Side-chain swaps in a minibinder against a periplasmic phosphodiesterase

A loop glutamine stands out at this site, where side chains from neighbouring strands of the starting binder converge on it. It belongs to the target, the bifunctional 2',3'-cyclic nucleotide 2'-phosphodiesterase/3'-nucleotidase periplasmic protein of Pseudomonadota.

Target sequence, possibly a single domain: MSNNVTKDNLTVNFSTDWFTHNIPSLSYIFEQFTPQRILEIGSFEGRSTHFFTEEMLKYHNEIEIHCIDSWEGGLEHQGKWDMSSVEQSFNENIQTLMIYAKRCRKSLNIIKHKGYSHTKMIELLAKGEAGKFDFIYIDGSHEAPDVLFDAILAHKLVKNNGIIAFDDYLWSPEENGKQNHYHLVKPAVDAYVNIYQQKLHVLQMLPVYQLYIQKLSD

Starting 65-residue minibinder: QRLSPRAQRAFEEFKRRLAAESDSDEDVDDLFTNVFVYPDPEGRTTLAIYYKLGGLIHIDPVLVP

Backbone model:
């Protein structure tokens, strides 16, 4: 599997390629909804940030991406990743994206928010950003209480008719039958969509490694 | 979109189990809003079954044997 992406003699480096499985669904979403201003929770090395930039620039000459990550790592990263190196890779990959956008004579604004998702989303709400994002990508903590908190805050931040995407909806670190729901995304997302079911639609899409909702109302 | 014979059998078994465990008067076939086939992270064929039961939205993964 190739971890390097080269475009116009610019090389973007990723140490993993798990994001590739989600590209068909995300491409469809970006084609249908053409988001121009997005929020990303969990940026890691910037693989998704790179994809979002490329997709958004197909439809807009000016885009904005807010990236929230602590770069401290979660349970799934412990013992496998040097998070300082991951953050450095993110910073380098973002610089490459800025050069690419400039060469294409397009405007790319990437705002880095280093910290916990709930802290940074609360700060955005306090600054008047409620309903200001076209699309929100949630790929942060895999602990259910954190996922639920991210969902509720994202519901406030996304515009009406905007999309929230939840990564790792079906992911489990434990074997079937031994799962600790505290470490799963699905229970939190299921609770959110059912409690909020009059305020959203669940988009029924392939593949379902991620879950997508469209916000109807606050 | 269309299920292979193996996937269809897995879906029919899921429907039978749901009907047997449900106290609903609804026809079990009317509960479903969509069914997809995908490879799970281990490469196994899996169904993603979208349905509503008791006012709740369910999205359940089911392994195709």
């Amino acid at each position: 599997m190739s971890n390097n992406v080269t475009k116009d003699n610019l090389t973007v480096n990723f140490s993993t390629d798990w994001f590739t499985h989600n590209i068909p669904s995300l491409s469809y979403i970006f084609e249908q909804f053409t988001p121009q201003r997005i929020l990303e929770i969990g940026s890691f090395e910037g693989r998704s940030t790179h994809f979002f930039t490329e997709e958004m620039l197909k439809y807009h000459n000016e885009i904005e991406i807010h990236c929230i990550d602590s770069w401290e790592g979660g349970l799934e990263h412990q013992g496998k990743w040097d998070m300082s190196s991951v953050e450095q890779s993110f910073n380098e990959n973002i610089q490459t994206l800025m050069i690419y956008a400039k060469r294409c004579r397009k405007s790319l604004n990437i705002i880095k928010h280093k910290g916990y998702s709930h802290t940074k989303m609360i700060e955005l709400l306090a600054k008047g950003e409620a309903g200001k994002f076209d699309f929100i990508y949630i790929d942060g903590s895999h602990e259910a209480p954190d996922v639920l908190f991210d969902a509720i805050l994202a519901h406030k931040l996304v515009k009406n008719n905007g999309i929230i995407a939840f990564d790792d909806y079906l992911w489990s670190p434990e074997e079937n039958g031994k799962q600790n729901h505290y470490h799963l995304v699905k229970p939190a997302v299921d609770a959110y969509v059912n409690i909020y079911q009059q305020k959203l639609h669940v988009l029924q899409m392939l593949p379902v490694y991620q879950l997508y909702i469209q916000k109807l109302s606050d | 979109q269309r299920l292979s014979p193996r996937a269809q059998r897995a879906f029919e078994e899921f429907k039978r189990r749901l009907a047997a465990e449900s106290d609903s008067d609804e026809d079990v076939d009317d509960l479903f809003t969509n069914v997809f086939v995908y490879p799970d992270p281990e490469g196994r064929t899996t169904l993603a079954i979208y349905y509503k039961l008791g006012g709740l939205i369910h999205i359940d993964p089911v392994l195709v044997p």

All structures and binding effects here are computed, and only experiments could confirm them. Each candidate makes swaps in the working design, the best binder so far.

1. Problem: The binder's Phe36 lies against target Gln204, Met205 and Leu206, and its Ile57 forms a backbone hydrogen bond with target Asn194. What do Phe36→Lys and Ile57→Pro do? Solution: They are predicted to weaken binding greatly, and no reliable complex emerges. Lysine may suit the greasy patch poorly, or proline may disrupt the third strand.

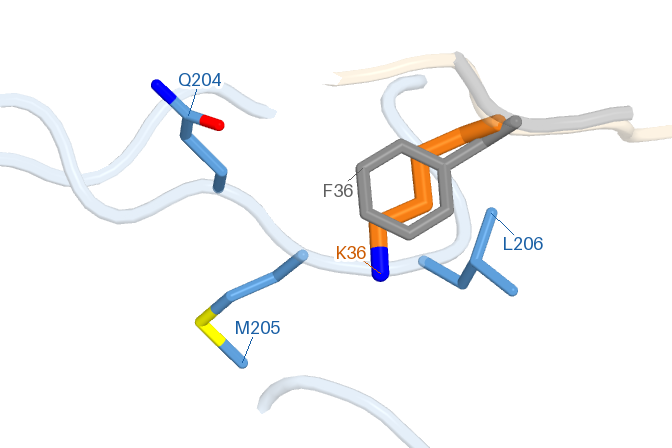
Phe36→Lys overlaid on the earlier pose, with the old side chain gray, the new one orange, and target Gln204, Met205 and Leu206 blue. Dashes in these pictures mark polar contacts in a single prediction; some don't hold up in repeat predictions, and the text doesn't count them.

2. Problem: Binder Ile57 holds target Asn194 through a backbone bond. How does Ile57→Tyr fare? Solution: It is predicted to weaken binding. Tyrosine keeps that bond, reaches target Val202 and hydrogen-bonds to Gln204, so the contacts alone do not explain the decline.

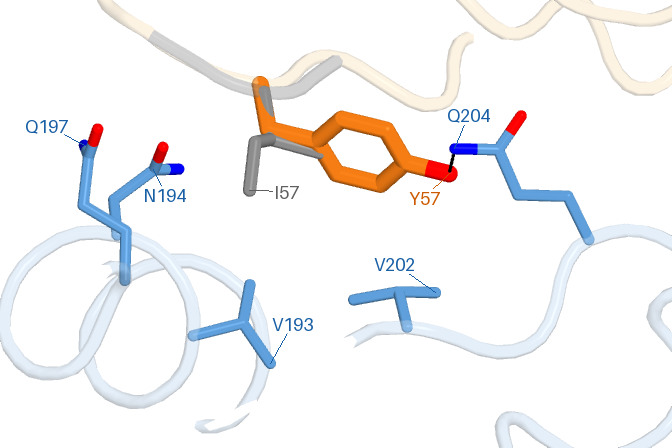
Ile57→Tyr beside target Asn194, Val202 and Gln204.

3. Problem: What about Ile57→Phe, at the same spot beside target Asn194? Solution: This too is predicted to weaken binding. The ring meets target Val202 and Gln204, while binder Asn34 trades packing against Gln204 for a bond to its backbone. An aromatic ring may be too bulky here.

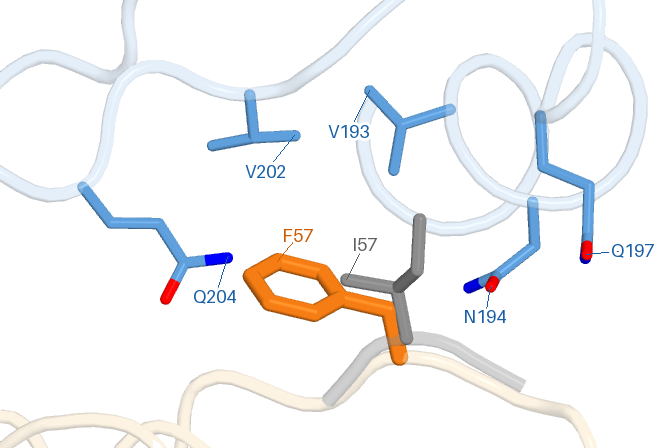
Ile57→Phe beside target Asn194, Val202 and Gln204.

4. Problem: Binder Asn34 and Tyr50, on the first and second strands, both rest on target Gln204. What follows from Asn34→Glu and Tyr50→Glu? Solution: Binding is predicted to weaken sharply, leaving the binder's placement uncertain. Burying negative charges around a neutral glutamine is probably costly.

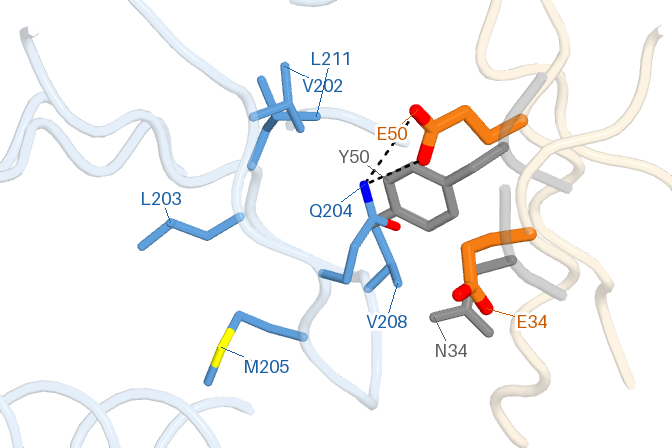
Asn34→Glu and Tyr50→Glu near target Gln204, Met205 and Val208.

5. Problem: On the binder's third strand, Ile59 touches target Tyr169 and Leu211 and makes a backbone bond to Lys186, while Pro61 meets target Leu170. What do Ile59→Leu and Pro61→Leu bring? Solution: They are predicted to weaken binding severely, with no dependable bound arrangement. Both positions stay hydrophobic, which suggests that shape matters.

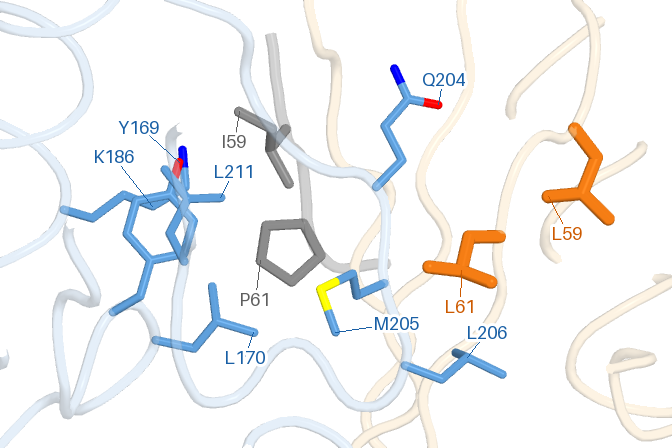
Ile59→Leu and Pro61→Leu overlaid on the earlier pose, near target Tyr169, Leu170 and Leu211.

6. Problem: Binder Thr33, on the first strand, hydrogen-bonds to target Gln204, and binder Ile57 to Asn194. How do Thr33→Ser and Ile57→Val compare? Solution: The pair is predicted to weaken binding greatly, and the binder cannot be placed reliably. Each swap removes just a methyl group, and the cause is unclear.

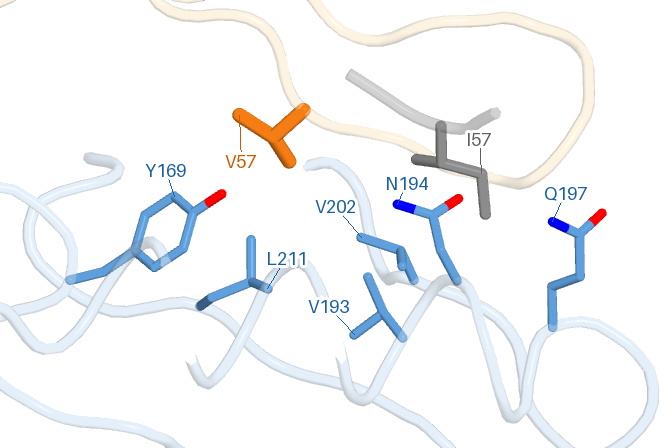
Ile57→Val overlaid on the earlier pose, near target Val193, Asn194 and Val202.

7. Problem: With binder Tyr50 against target Gln204 and binder Ile57 bonded to Asn194, what comes of Tyr50→Phe and Ile57→Tyr? Solution: This candidate is predicted to weaken binding. Phe50 adds target Val208 and Tyr57 leans on target Gln197, but binder Asp60 loses its salt bridge to Lys186. Bulk at position 57 may again be responsible.

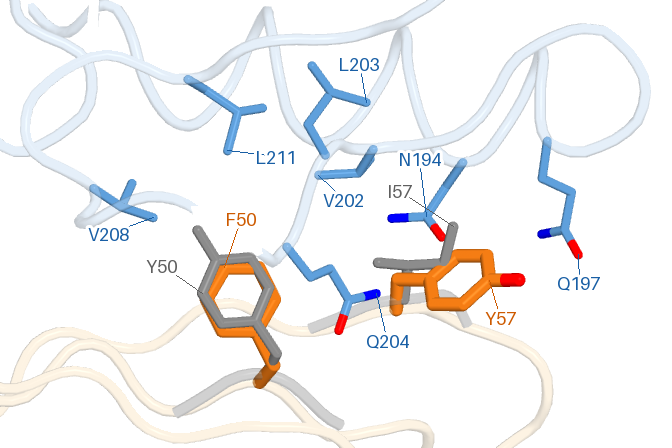
Tyr50→Phe and Ile57→Tyr near target Gln197, Gln204 and Val208.

8. Problem: Binder Pro39, on the first strand, and Ile57 make backbone bonds to target Tyr209 and Asn194, respectively. What do Pro39→Leu and Ile57→Thr do? Solution: They are predicted to strengthen binding, and both enter the working design. Thr57 keeps its bond, while Leu39 only grazes Tyr209. Binder Tyr38 moves from target Leu170 to Pro207 and binder Pro41 gains His21, though binder Gly55 loses its bond to Gln197. Removing proline may let the strand resettle, but neither swap can take sole credit.

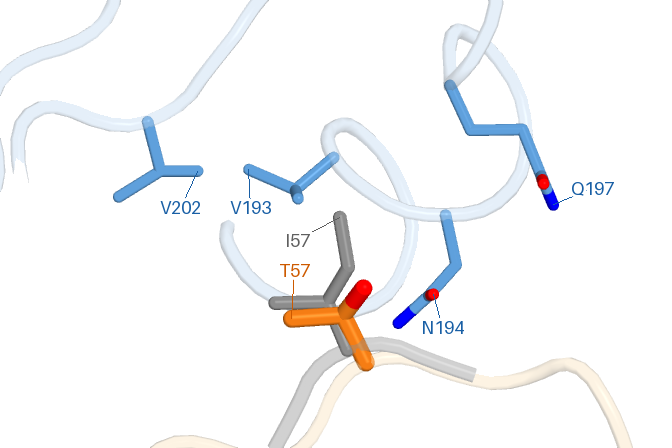
Ile57→Thr beside target Val193, Asn194 and Gln197.

9. Problem: Binder Pro61 sits against target Leu170. What is the effect of Pro61→Ala? Solution: The swap is predicted to strengthen binding and is kept. Alanine scarcely reaches Leu170, but binder Tyr50 gains a hydrogen bond to the backbone of target Leu206, and Gly55 regains target Gln197. A less constrained third strand may seat more comfortably.

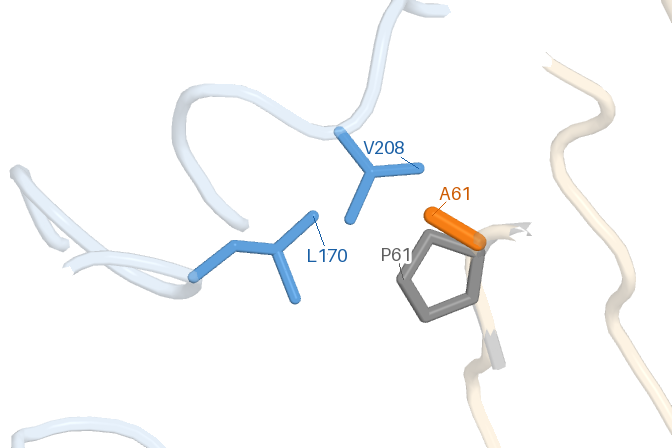
Pro61→Ala with target Leu170 and Val208.

10. Problem: Binder Phe36 covers target Met205 and Leu206, and Pro41, in a binder loop, touches target His21 and Tyr209. How do Phe36→Asp and Pro41→Glu fare? Solution: Binding is predicted to weaken greatly. Glu41 keeps both neighbours and Asp36 bonds to the Met205 backbone, but packing against Leu206 disappears, as does binder Thr33's bond to Gln204. The hydrophobic patch probably accommodates charge poorly, though either swap could contribute.

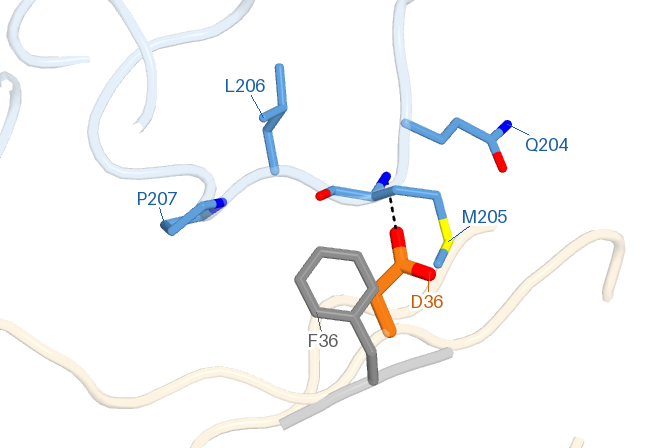
Phe36→Asp beside target Met205 and Leu206.

11. Problem: Binder Thr57 has a backbone bond to target Asn194. What happens with Thr57→Ile, which restores the starting residue? Solution: It is predicted to weaken binding sharply, and no trustworthy complex results. Since isoleucine is accommodated in the starting design, its effect seems to depend on the surrounding residues.

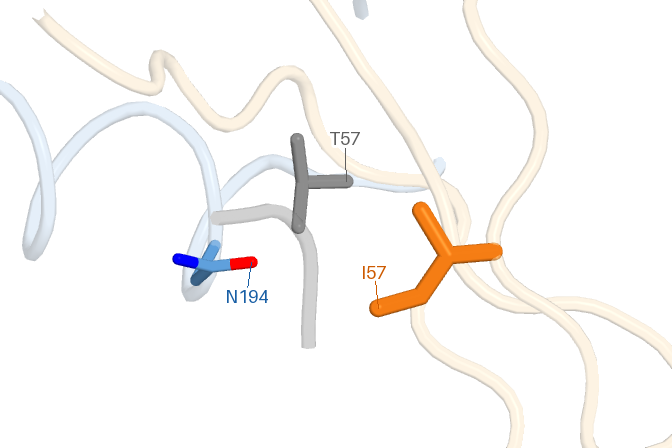
Thr57→Ile overlaid on the earlier pose, beside target Asn194.

12. Problem: Binder Asn34 now bonds to the backbone of target Gln204, and binder Phe36 covers Met205 and Leu206. What do Asn34→Leu and Phe36→Met change? Solution: They are predicted to weaken binding severely. Both new side chains nestle against this target loop, but hydrogen bonds from binder positions 33, 34, 50 and 55 vanish. Extra greasy contact apparently cannot replace them.

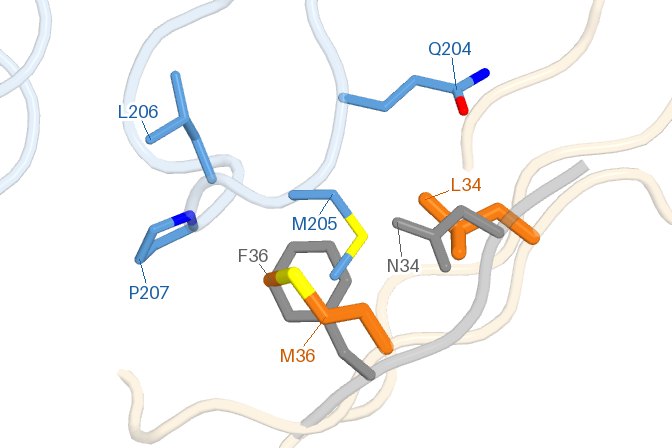
Asn34→Leu and Phe36→Met along target Gln204 to Pro207.

13. Problem: Binder Tyr50 touches target Gln204 and bonds to the Leu206 backbone, while binder Thr57 holds Asn194. What results from Tyr50→Phe with Thr57→Ile? Solution: Together they are predicted to strengthen binding, and both are carried forward. Phe50 gives up the hydrogen bond but touches target Gln204 and Val208. Ile57 keeps its bond and adds target Val193. This differs from candidate 11 only by the missing hydroxyl at position 50, whose removal may let the two hydrophobic side chains settle together.

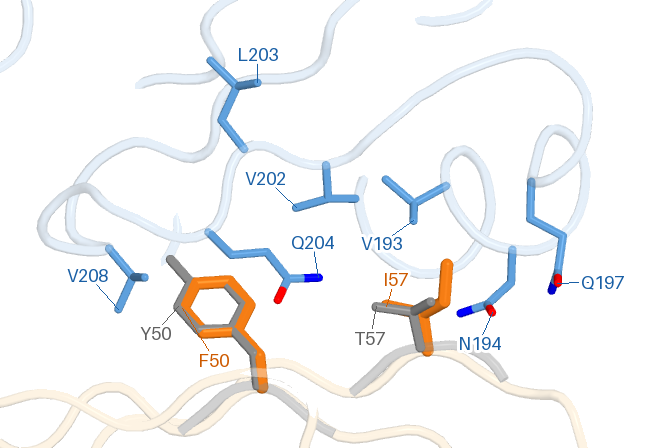
Tyr50→Phe and Thr57→Ile near target Val193, Asn194, Gln204 and Val208.

14. Problem: Binder Phe50 meets target Gln204 and Val208, and binder Ile59 now lies among Tyr169, Val208 and Leu211. What about Phe50→Gln and Ile59→Val? Solution: The swaps are predicted to weaken binding greatly, with no clear docking position. Both reduce hydrophobic surface, plausibly loosening the fit around Val208.

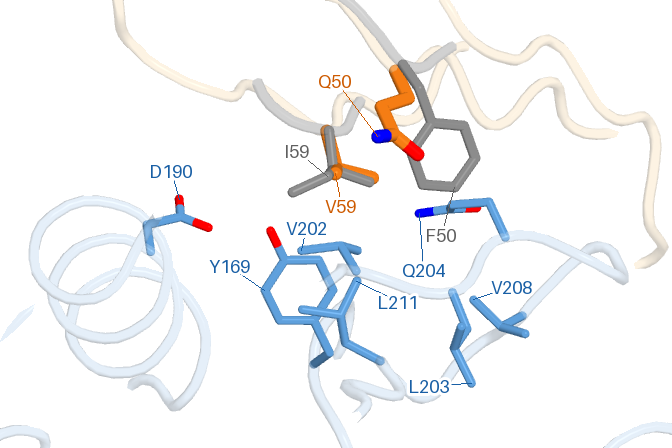
Phe50→Gln and Ile59→Val near target Tyr169, Gln204, Val208 and Leu211.

15. Problem: Binder Thr33 bonds to target Gln204, and Ala48, on the binder's second strand, just brushes Val208. How do Thr33→His and Ala48→Val perform? Solution: Binding is predicted to weaken severely. The modelled complex is too uncertain to read, although either larger side chain might crowd the interface.

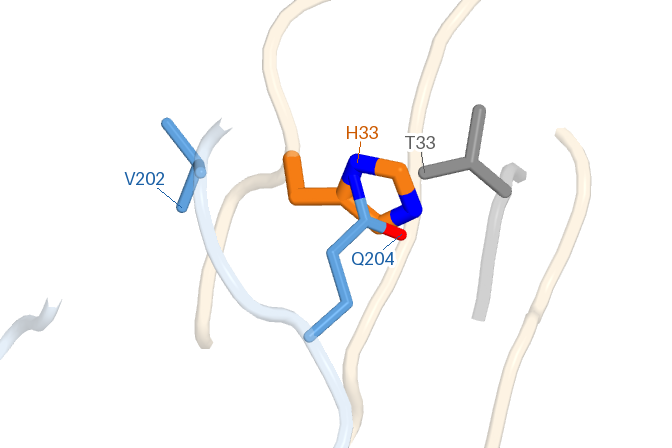
Thr33→His overlaid on the earlier pose, near target Val202 and Gln204.

16. Problem: Binder Phe36 rests on target Met205 and Leu206, while binder Ala61 skims Leu170 and Val208. What follows from Phe36→Tyr and Ala61→Leu? Solution: This pair is predicted to weaken binding greatly. Tyr36 adds target Pro207 and Leu61 presses on Leu170, while binder Pro41 leaves target His21. These contacts do not readily explain so large a drop.

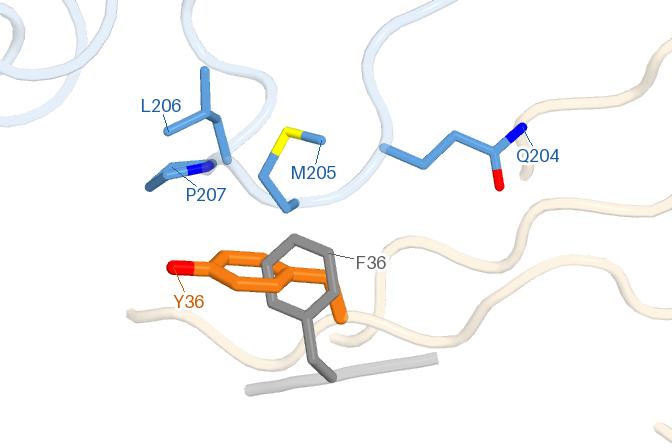
Phe36→Tyr beside target Met205, Leu206 and Pro207.

17. Problem: With binder Phe36 on target Met205 and Leu206, and binder Ile59 on Tyr169, Val208 and Leu211, what do Phe36→Trp and Ile59→Val do? Solution: They are predicted to weaken binding sharply. Val59 keeps the same partners, and Trp36 adds target Pro207 and a bond to the Gln204 backbone. However, binder Tyr38 and Leu39 lose their holds on target Tyr209, perhaps because the larger ring displaces the first strand.

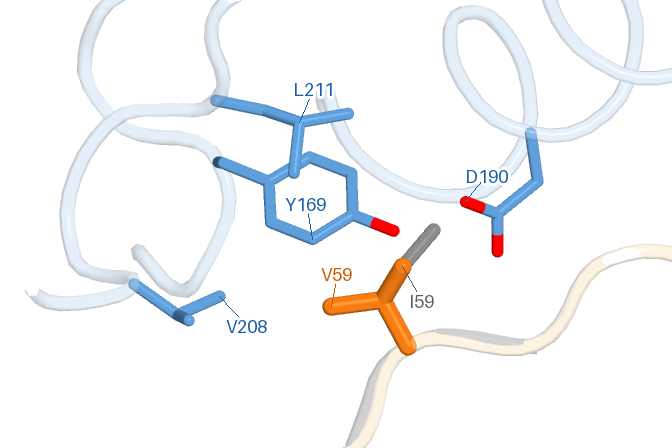
Ile59→Val among target Tyr169, Val208 and Leu211.

The best design overall is candidate 13, predicted to bind far more strongly than the start. It carries Pro39→Leu, Tyr50→Phe and Pro61→Ala, with position 57 back at isoleucine.

Final sequence: QRLSPRAQRAFEEFKRRLAAESDSDEDVDDLFTNVFVYLDPEGRTTLAIFYKLGGLIHIDAVLVP

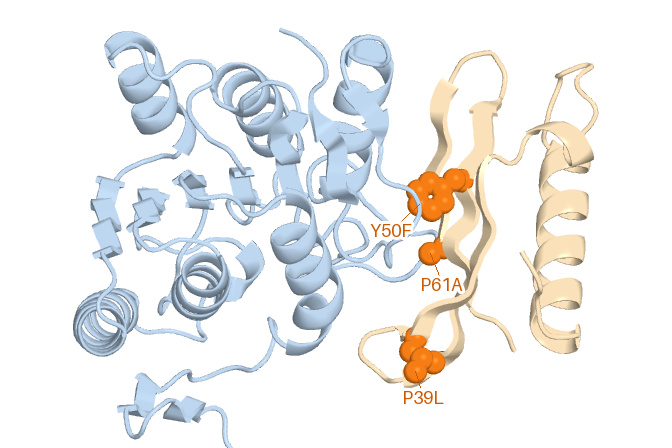
The final complex, with the target pale blue, the binder pale orange, and side chains that differ from the start as orange spheres.

The predictions favor small polar side chains, Thr33 and Asn34, hydrogen-bonding to target Gln204, with phenylalanines nearby: Phe36 on target Met205 and Leu206, and Phe50 on Gln204 and Val208. Binder Tyr38, Leu39 and Pro41 gather around target Tyr209. Along the third strand, backbone bonds link binder Gly55, Ile57 and Ile59 to target Gln197, Asn194 and Lys186, while Ile59 also fills the hydrophobic patch by Tyr169 and Leu211. Position 61 does best with a small alanine, and position 57 with threonine or isoleucine, chosen together with position 50.

The predictions disfavor aromatic rings at 57. Judging only from paired swaps, they also disfavor charges at 34, 36 or 50, larger rings at 36, and reshaping Thr33 or Ile59. On this target, added contacts alone are a poor guide to predicted binding.